# Side-chain preferences of a nanobody designed against an Imm33-like protein

The target was a bacterial Imm33-like domain-containing protein, possibly represented here by a single domain.

Target sequence: MSVVRQQGEICWQQNLIPLFPNFNQSVVISDGVYEGKDIEGIRYASPQDESGWYLITDDYNEDIKSLKMVHFYHVAFARPDILKYLALPFGYRFLMKGGKFEINKDEEV

Starting nanobody: QLQLVESGGGLVQAGGSMRLSCAASRNSNFAIYGWHRQAPGKQRELVAKIILDNPYYADSVKGRFTISRDNTKNTVYLQMNSLKVEDTAVYYCAAKGLRGRSAYWGQGTQVTVSS

Here is the predicted structure of the unmutated complex.
Amino acid sequence: MSVVRQQGEICWQQNLIPLFPNFNQSVVISDGVYEGKDIEGIRYASPQDESGWYLITDDYNEDIKSLKMVHFYHVAFARPDILKYLALPFGYRFLMKGGKFEINKDEEV
Amino acid sequence: QLQLVESGGGLVQAGGSMRLSCAASRNSNFAIYGWHRQAPGKQRELVAKIILDNPYYADSVKGRFTISRDNTKNTVYLQMNSLKVEDTAVYYCAAKGLRGRSAYWGQGTQVTVSS
């Protein structure tokens, strides 16, 4: 099953229209993402060259200056386990905990 | 208990300028600040938001309003230029971090633009 089909199915199960990222877009990550740690992802409205994704782990030190902007391609290669959740529309969040995922909408700001 | 406090509102002539401030009551790591407004009889609407250093604006205020942040002061600003009577509203500050789903909201500050 392709990643795009899985992304569509995740969104459709939530009654959402998917917003597909592309490999040219950027993603913001904390420490721990490439180390395989559990990810909490949140997607915010963004310019077209940014996916809007913020991917954080328990290694995030609560300092926004420690966040890194990387190409989506690097994240897709390093973390295939989360790819199916990355078409969630703006304002949505997923929480990975011990291989289990929860999807929630953030409060609008 | 963390609070957001808006300031800088008041009465201003059409065509004038005004700067709103919103300060957190303690040091916080907010990734997102937003300014919303609610005119009498209308729904609250987003005016501007800033996500890290990336600003976003409602079409009605583009080119006239500027959002900015000062992380050393835990403060967000809204510079409002070329004000119109239509900008009259209560302006609310909102903020949230990257963890968790919930946002904090201020109590609002009145902006009144007279012709």
């Amino acid at each position: 099953m392709s990643v795009v089909r899985q992304q569509g199915e995740i969104c459709w199960q939530q009654n959402l229209i998917p917003l597909f990222p592309n490999f040219n877009q950027s993603v913001v990550i904390s420490d721990g993402v490439y180390e395989g740690k559990d990810i909490e992802g949140i997607r915010y409205a963004s310019p077209q060259d940014e996916s809007g994704w913020y991917l954080i782990t328990d290694d995030y030190n609560e300092d926004i200056k420690s966040l890194k902007m990387v190409h989506f391609y690097h994240v897709a290669f390093a973390r295939p386990d989360i790819l199916k959740y990355l078409a969630l529309p703006f304002g949505y969040r997923f929480l990975m905990k011990g291989g289990k995922f929860e999807i929630n909408k953030d409060e609008e700001v | 208990q963390l609070q957001l406090v808006e300031s800088g509102g008041g009465l201003v002539q059409a065509g004038g300028s005004m700067r709103l401030s919103c300060a957190a009551s303690r040091n916080s790591n907010f990734a997102i600040y937003g300014w919303h407004r609610q005119a009498p009889g209308k729904q609250r609407e987003l005016v501007a938001k800033i996500i890290l250093d990336n600003p976003y604006y409602a079409d009605s205020v583009k080119g006239r309003f500027t959002i900015s942040r000062d992380n050393t002061k835990n403060t967000v600003y809204l510079q409002m230029n070329s004000l119109k009577v239509e900008d009259t509203a209560v302006y609310y500050c909102a903020a949230k971090g990257l963890r968790g789903r919930s946002a904090y909201w201020g109590q609002g500050t009145q902006v009144t633009v007279s012709s």

The site on the target comprised strand residues Y44, Y54, I56 and R93, helical I64, a loop spanning A45 to E50, and acidic stretches around E62 and D106. Numbering is sequential along each chain and follows no antibody scheme. All structures and outcomes described here were computed, and none was measured. Each trial mutated the best design so far, called the parent.

## The CDR contacts around target E50, E62 and I64

The first trial combined L52P in CDR2 with R99K in CDR3. L52 had rested against target Y54, I64 and L67, while R99 formed salt bridges to target D58 and E62. Predicted affinity was essentially unchanged, and the parent was retained. Proline kept only target Y54, and lysine lost both bridges but lay against target I56, Y60 and E62, suggesting that the lost contacts were replaceable.

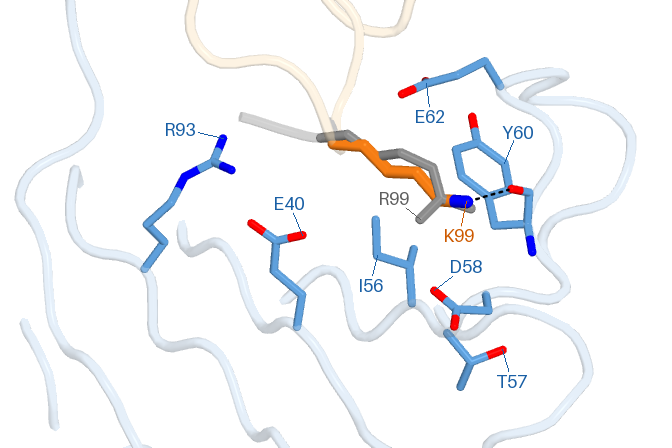
R99K near target D58, Y60 and E62, with the old side chain in gray, the new in orange and target residues in blue. These views use one predicted model apiece and draw its polar contacts as dashes; the description keeps to bonds found in a majority of the models.

N54K changed a CDR2 asparagine that hydrogen-bonded to target E50. The variant roughly matched the parent in silico and was set aside. Lysine formed a salt bridge with E50, but any benefit may have been offset as binder R99 rearranged its polar contacts.

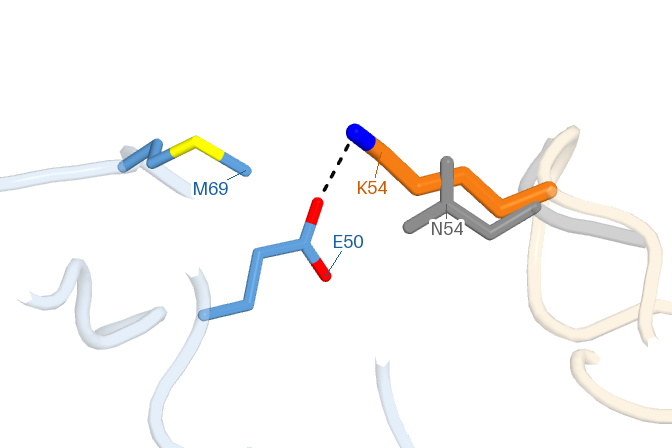
N54K beside target E50 and M69.

In CDR1, N29S shortened a residue that touched target E62 and hydrogen-bonded to its backbone. Predicted affinity held level, so the parent stayed. Serine preserved the hydrogen bond alone, implying that the packing had contributed little.

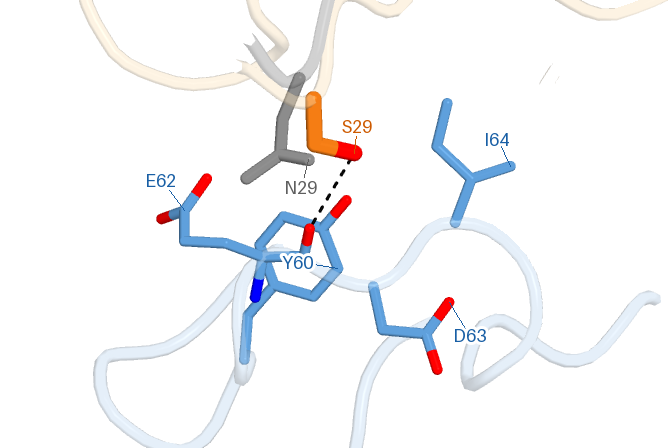
N29S with target E62, D63 and I64.

L52Y placed an aromatic ring where leucine had met target Y54, I64 and L67. It outperformed the parent in silico and was carried forward. Tyrosine kept those partners and also reached target V28 and M69, probably covering more of this hydrophobic patch.

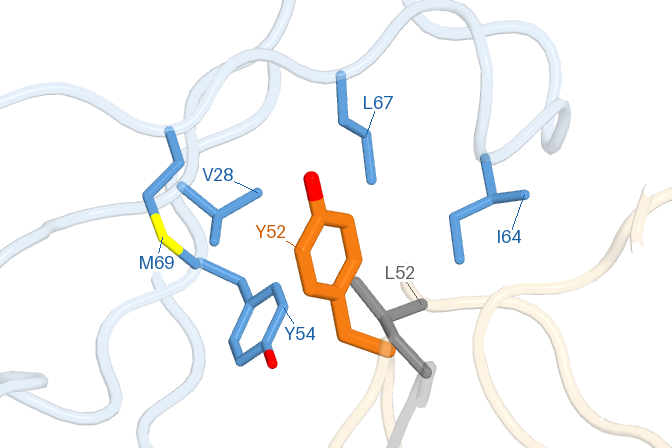
L52Y among target V28, Y54, I64, L67 and M69.

## The surface around target Y44

A31I/G97F enlarged two small residues: A31 in CDR1 had only grazed target Y60 and I64, and G97 in CDR3 had scarcely reached target E62. Predicted affinity rose, and both mutations entered the parent. I31 packed against target Y44 and Y54, whereas F97 merely brushed Y44. Hydrophobic filling by isoleucine is a plausible explanation, although neither mutation was tested alone.

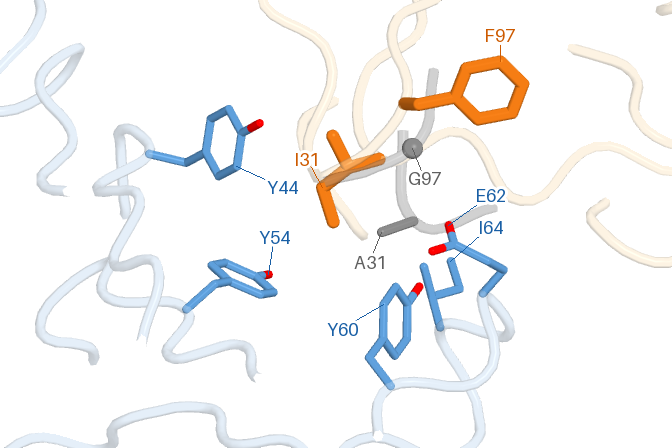
A31I/G97F with target Y44, Y54, Y60, E62 and I64.

L98A/R101Y altered two CDR3 residues. L98 had nestled among target Y44, Y54, I56 and Y60, and R101 lay against target R93 and N104. The pair underperformed in silico by a wide margin and was discarded. Alanine retained only target I56 and Y60, while tyrosine stayed against target R93 and hydrogen-bonded to N104. An underfilled pocket may have been responsible, but the two effects were not separated.

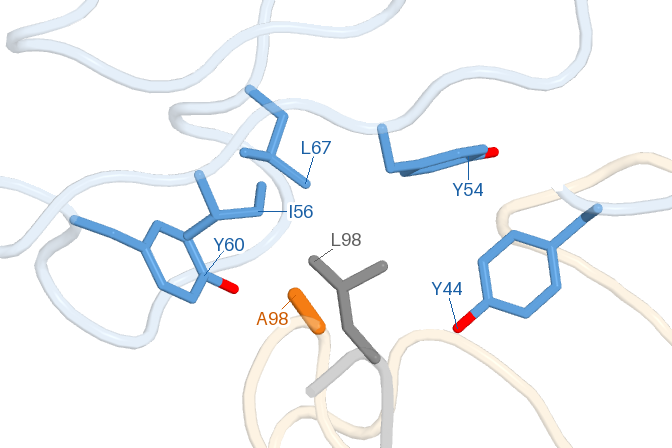
L98A among target Y44, Y54, I56 and Y60.

K96N removed a CDR3 lysine that hydrogen-bonded to target Y44, formed a salt bridge with D106 and touched V109. The mutation was expected to reduce affinity and was not kept. Asparagine made only a glancing contact with target V109, presumably lacking the reach and charge to link Y44 and D106.

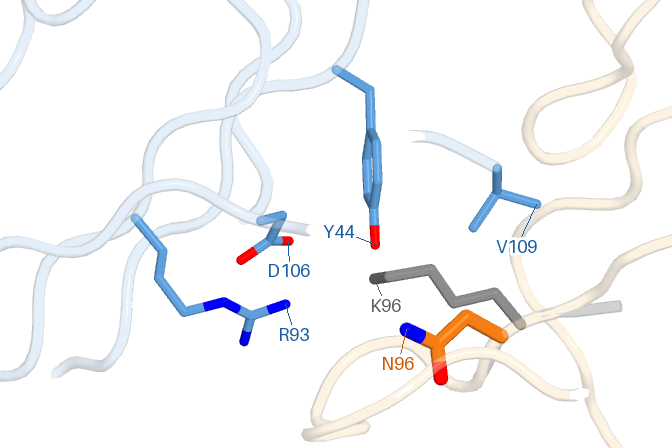
K96N with target Y44, R93, D106 and V109.

Y56E replaced a CDR2 tyrosine that lay on target A45 and hydrogen-bonded to the backbone of A45 and S46. Predicted affinity fell, leaving the parent in place. Glutamate made neither bond and hardly reached target A45, suggesting that a flexible, charged side chain covered this loop poorly.

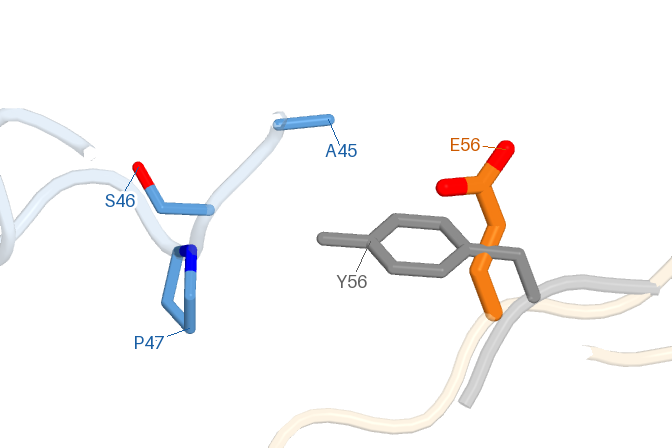
Y56E beside target A45, S46 and P47.

L98Y enlarged the leucine held among target Y44, Y54, I56 and Y60. A large drop in predicted affinity ruled it out. Tyrosine kept target I56 but shifted toward I42 and the E40 backbone, abandoning the three target tyrosines, and binder K96 lost its bond to target Y44. The ring probably did not fit the space that leucine occupied.

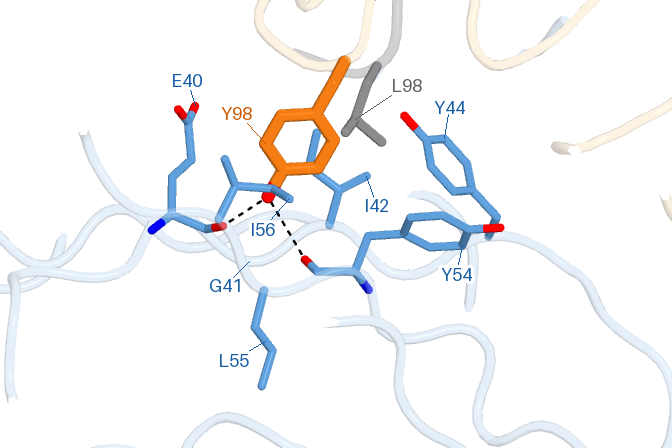
L98Y with target E40, I42, Y44, Y54 and I56.

I32L/Y56F made two conservative changes, at a CDR1 residue touching target Y44 and V109 and at the tyrosine bonded to the backbone of target A45 and S46. This variant outperformed the parent in silico and replaced it. L32 kept the same partners, and F56 lay against target A45 and S46 without hydrogen bonds. Neither mutation could be credited alone, but alongside Y56E the result suggested that the ring mattered more than its hydroxyl.

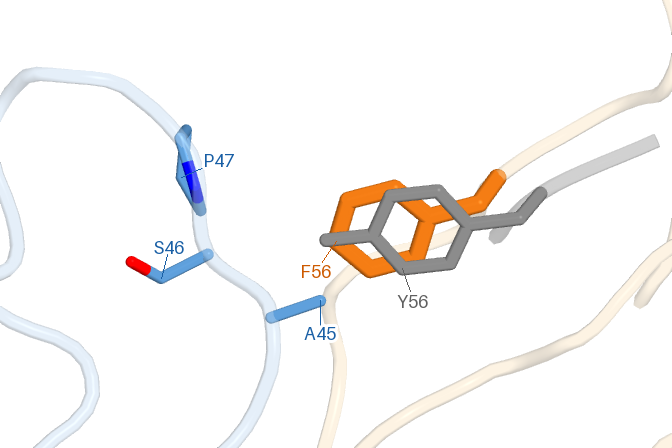
Y56F beside target A45, S46 and P47.

## The CDR2 and CDR3 flanks

Y52W/K96E changed a tyrosine that by then touched only target I64, together with the lysine linking target Y44 and D106. Predicted affinity fell sharply, and the parent stood. Tryptophan contacted target V28, Y54 and L67. Glutamate gained a salt bridge to target R93 but lost the Y44 bond and faced the negative charge of D106. A penalty at binder position 96 would agree with K96N, although tryptophan may also have contributed.

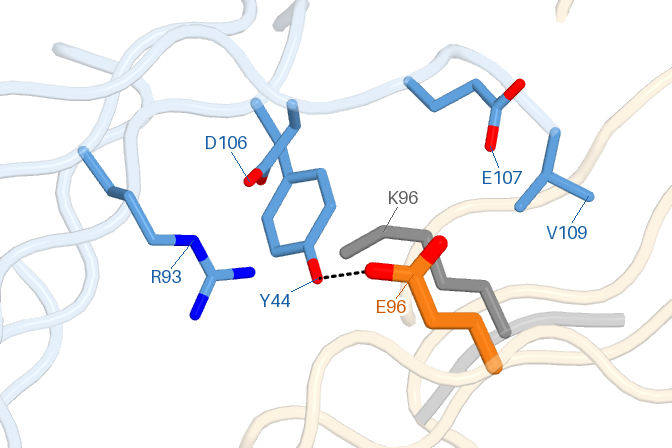
K96E with target Y44, R93, D106 and V109.

F97Y added a hydroxyl to a residue that bonded to target Y44 through its backbone. The variant performed about as well as the parent in silico and was not adopted. The backbone bond persisted, and the hydroxyl apparently found no partner.

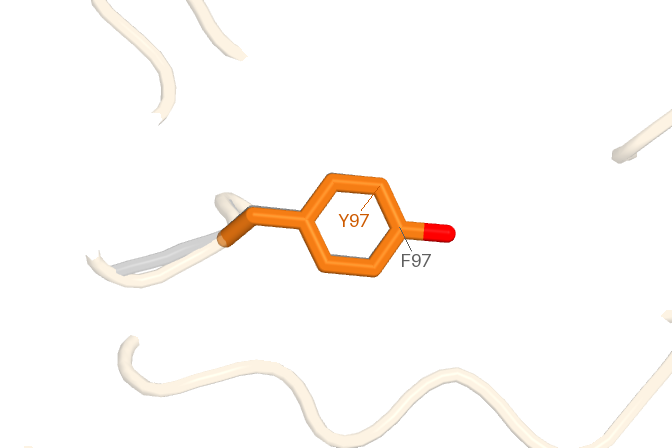
F97Y, with no target residue near enough to be drawn.

N54F/R101W introduced two aromatic side chains. N54 had touched target P47 and bonded to E50, while R101 lay against target R93 and N104 and shared a backbone bond with E107. The pair was expected to reduce affinity and was dropped. F54 contacted target P47, E50 and M69, and W101 kept target R93 and N104. Both hydrogen bonds disappeared, which may have outweighed the added packing.

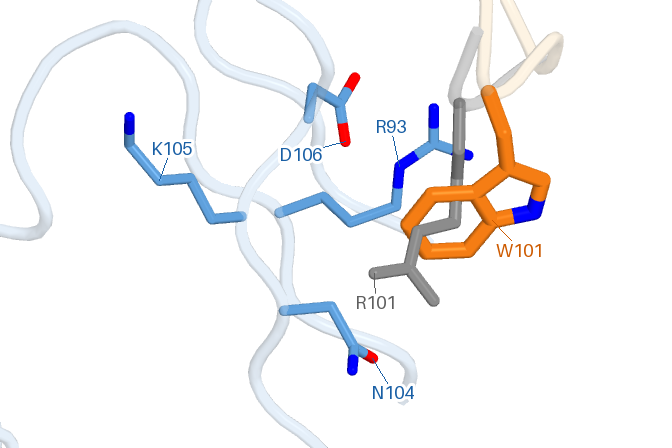
R101W near target R93, N104, K105 and D106.

## CDR1 and CDR2 near target Y54 and I64

I51Q put a polar amide in place of a CDR2 isoleucine resting on target Y44 and A45. It greatly underperformed the parent in silico and was rejected. Glutamine still touched target Y44 and bonded to Y54, but binder L32 lost its contact with Y44. The new bond probably did not repay the cost of placing a polar group in a hydrophobic cluster.

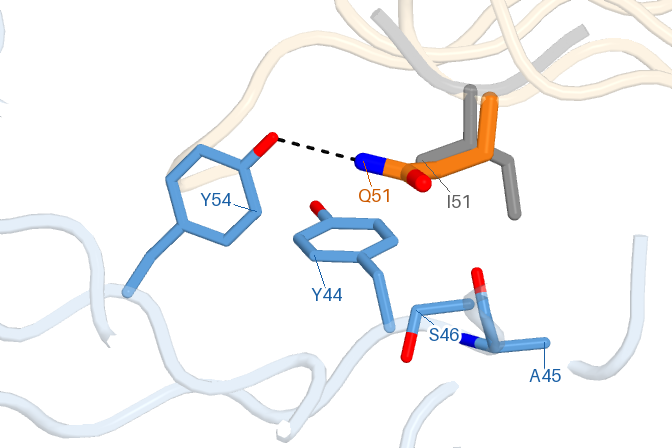
I51Q with target Y44, A45, S46 and Y54.

F30Y modified a CDR1 ring in only marginal contact with target I64. Predicted affinity fell, so phenylalanine stayed. Tyrosine was equally peripheral, and its own contacts did not explain the result. The effect may have been indirect, since binder N29 lost its interactions with target D63 and I64.

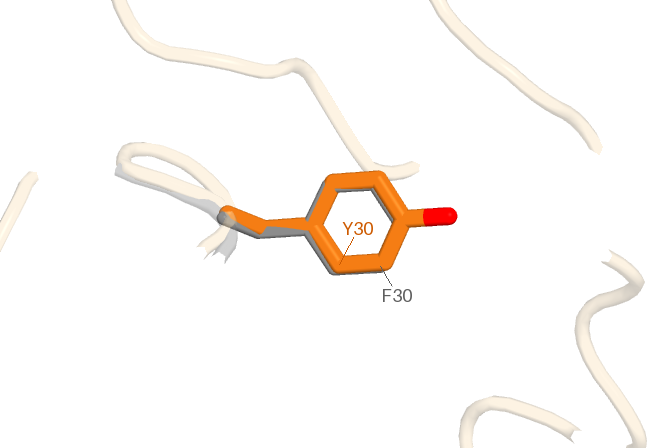
F30Y, which has no target residue close enough to show.

I31P substituted proline for the isoleucine lying against target Y44, Y54 and I64. The mutation was expected to reduce affinity greatly and was not retained. Proline touched only target I64, and binder N29 lost its hold on target D63 and I64. Lost packing on the tyrosines and a constrained CDR1 backbone were both plausible causes.

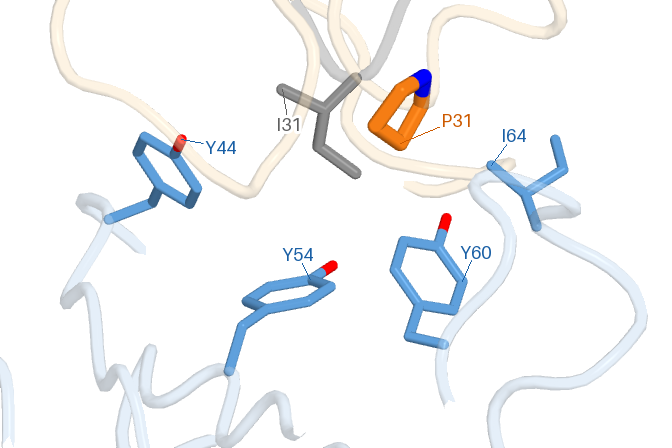
I31P among target Y44, Y54, Y60 and I64.

I51M/Y52E changed adjacent CDR2 residues, the first touching target Y44 and A45 and the second target I64. Predicted affinity fell steeply, and the parent was kept. Methionine met target Y44 and Y54, while glutamate exchanged the I64 contact for a hydrogen bond to Y54. A charge beside this hydrophobic patch may have been costly, but methionine's share was unresolved.

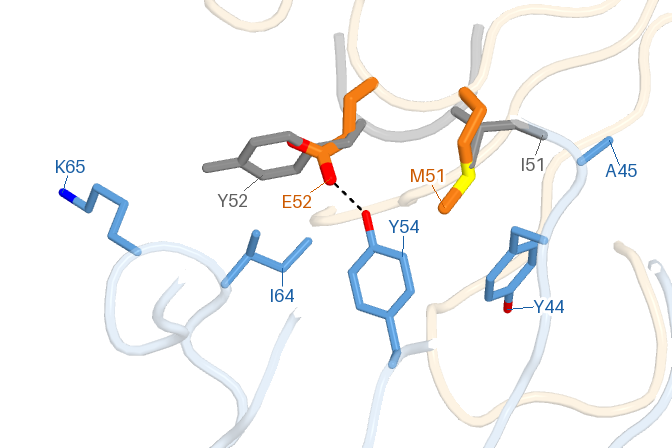
I51M/Y52E with target Y44, A45, Y54 and I64.

## The interface as a whole

The best design carried A31I/I32L/L52Y/Y56F/G97F and far outperformed the starting nanobody in silico, with a confidently predicted interface.

Final sequence: QLQLVESGGGLVQAGGSMRLSCAASRNSNFILYGWHRQAPGKQRELVAKIIYDNPFYADSVKGRFTISRDNTKNTVYLQMNSLKVEDTAVYYCAAKFLRGRSAYWGQGTQVTVSS

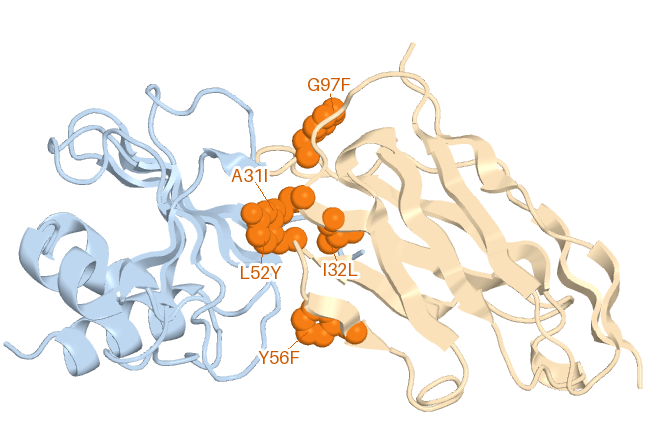
The final complex, with the target in pale blue, the binder in pale orange and side chains that differ from the start as orange spheres.

The predictions favored a closely fitting hydrophobic surface over target Y44, Y54 and I56, supplied by aliphatic side chains at binder positions 31, 32, 51 and 98. Around it, they favored tyrosine at binder position 52 near target I64, an aromatic ring at 56 against target A45 and S46, and lysine at 96 to link target Y44 and D106. Binder positions 29, 54, 97 and 99 tolerated some substitution.

The predictions argued against a polar amide at binder position 51, proline at 31, tyrosine at 30 or 98, glutamate at 56 and loss of the lysine at 96. Alanine at 98 and glutamate at 52 were also suspect, though tested only in pairs. On this target, a new hydrogen bond or salt bridge was not expected to compensate for disturbing the contacts around Y44.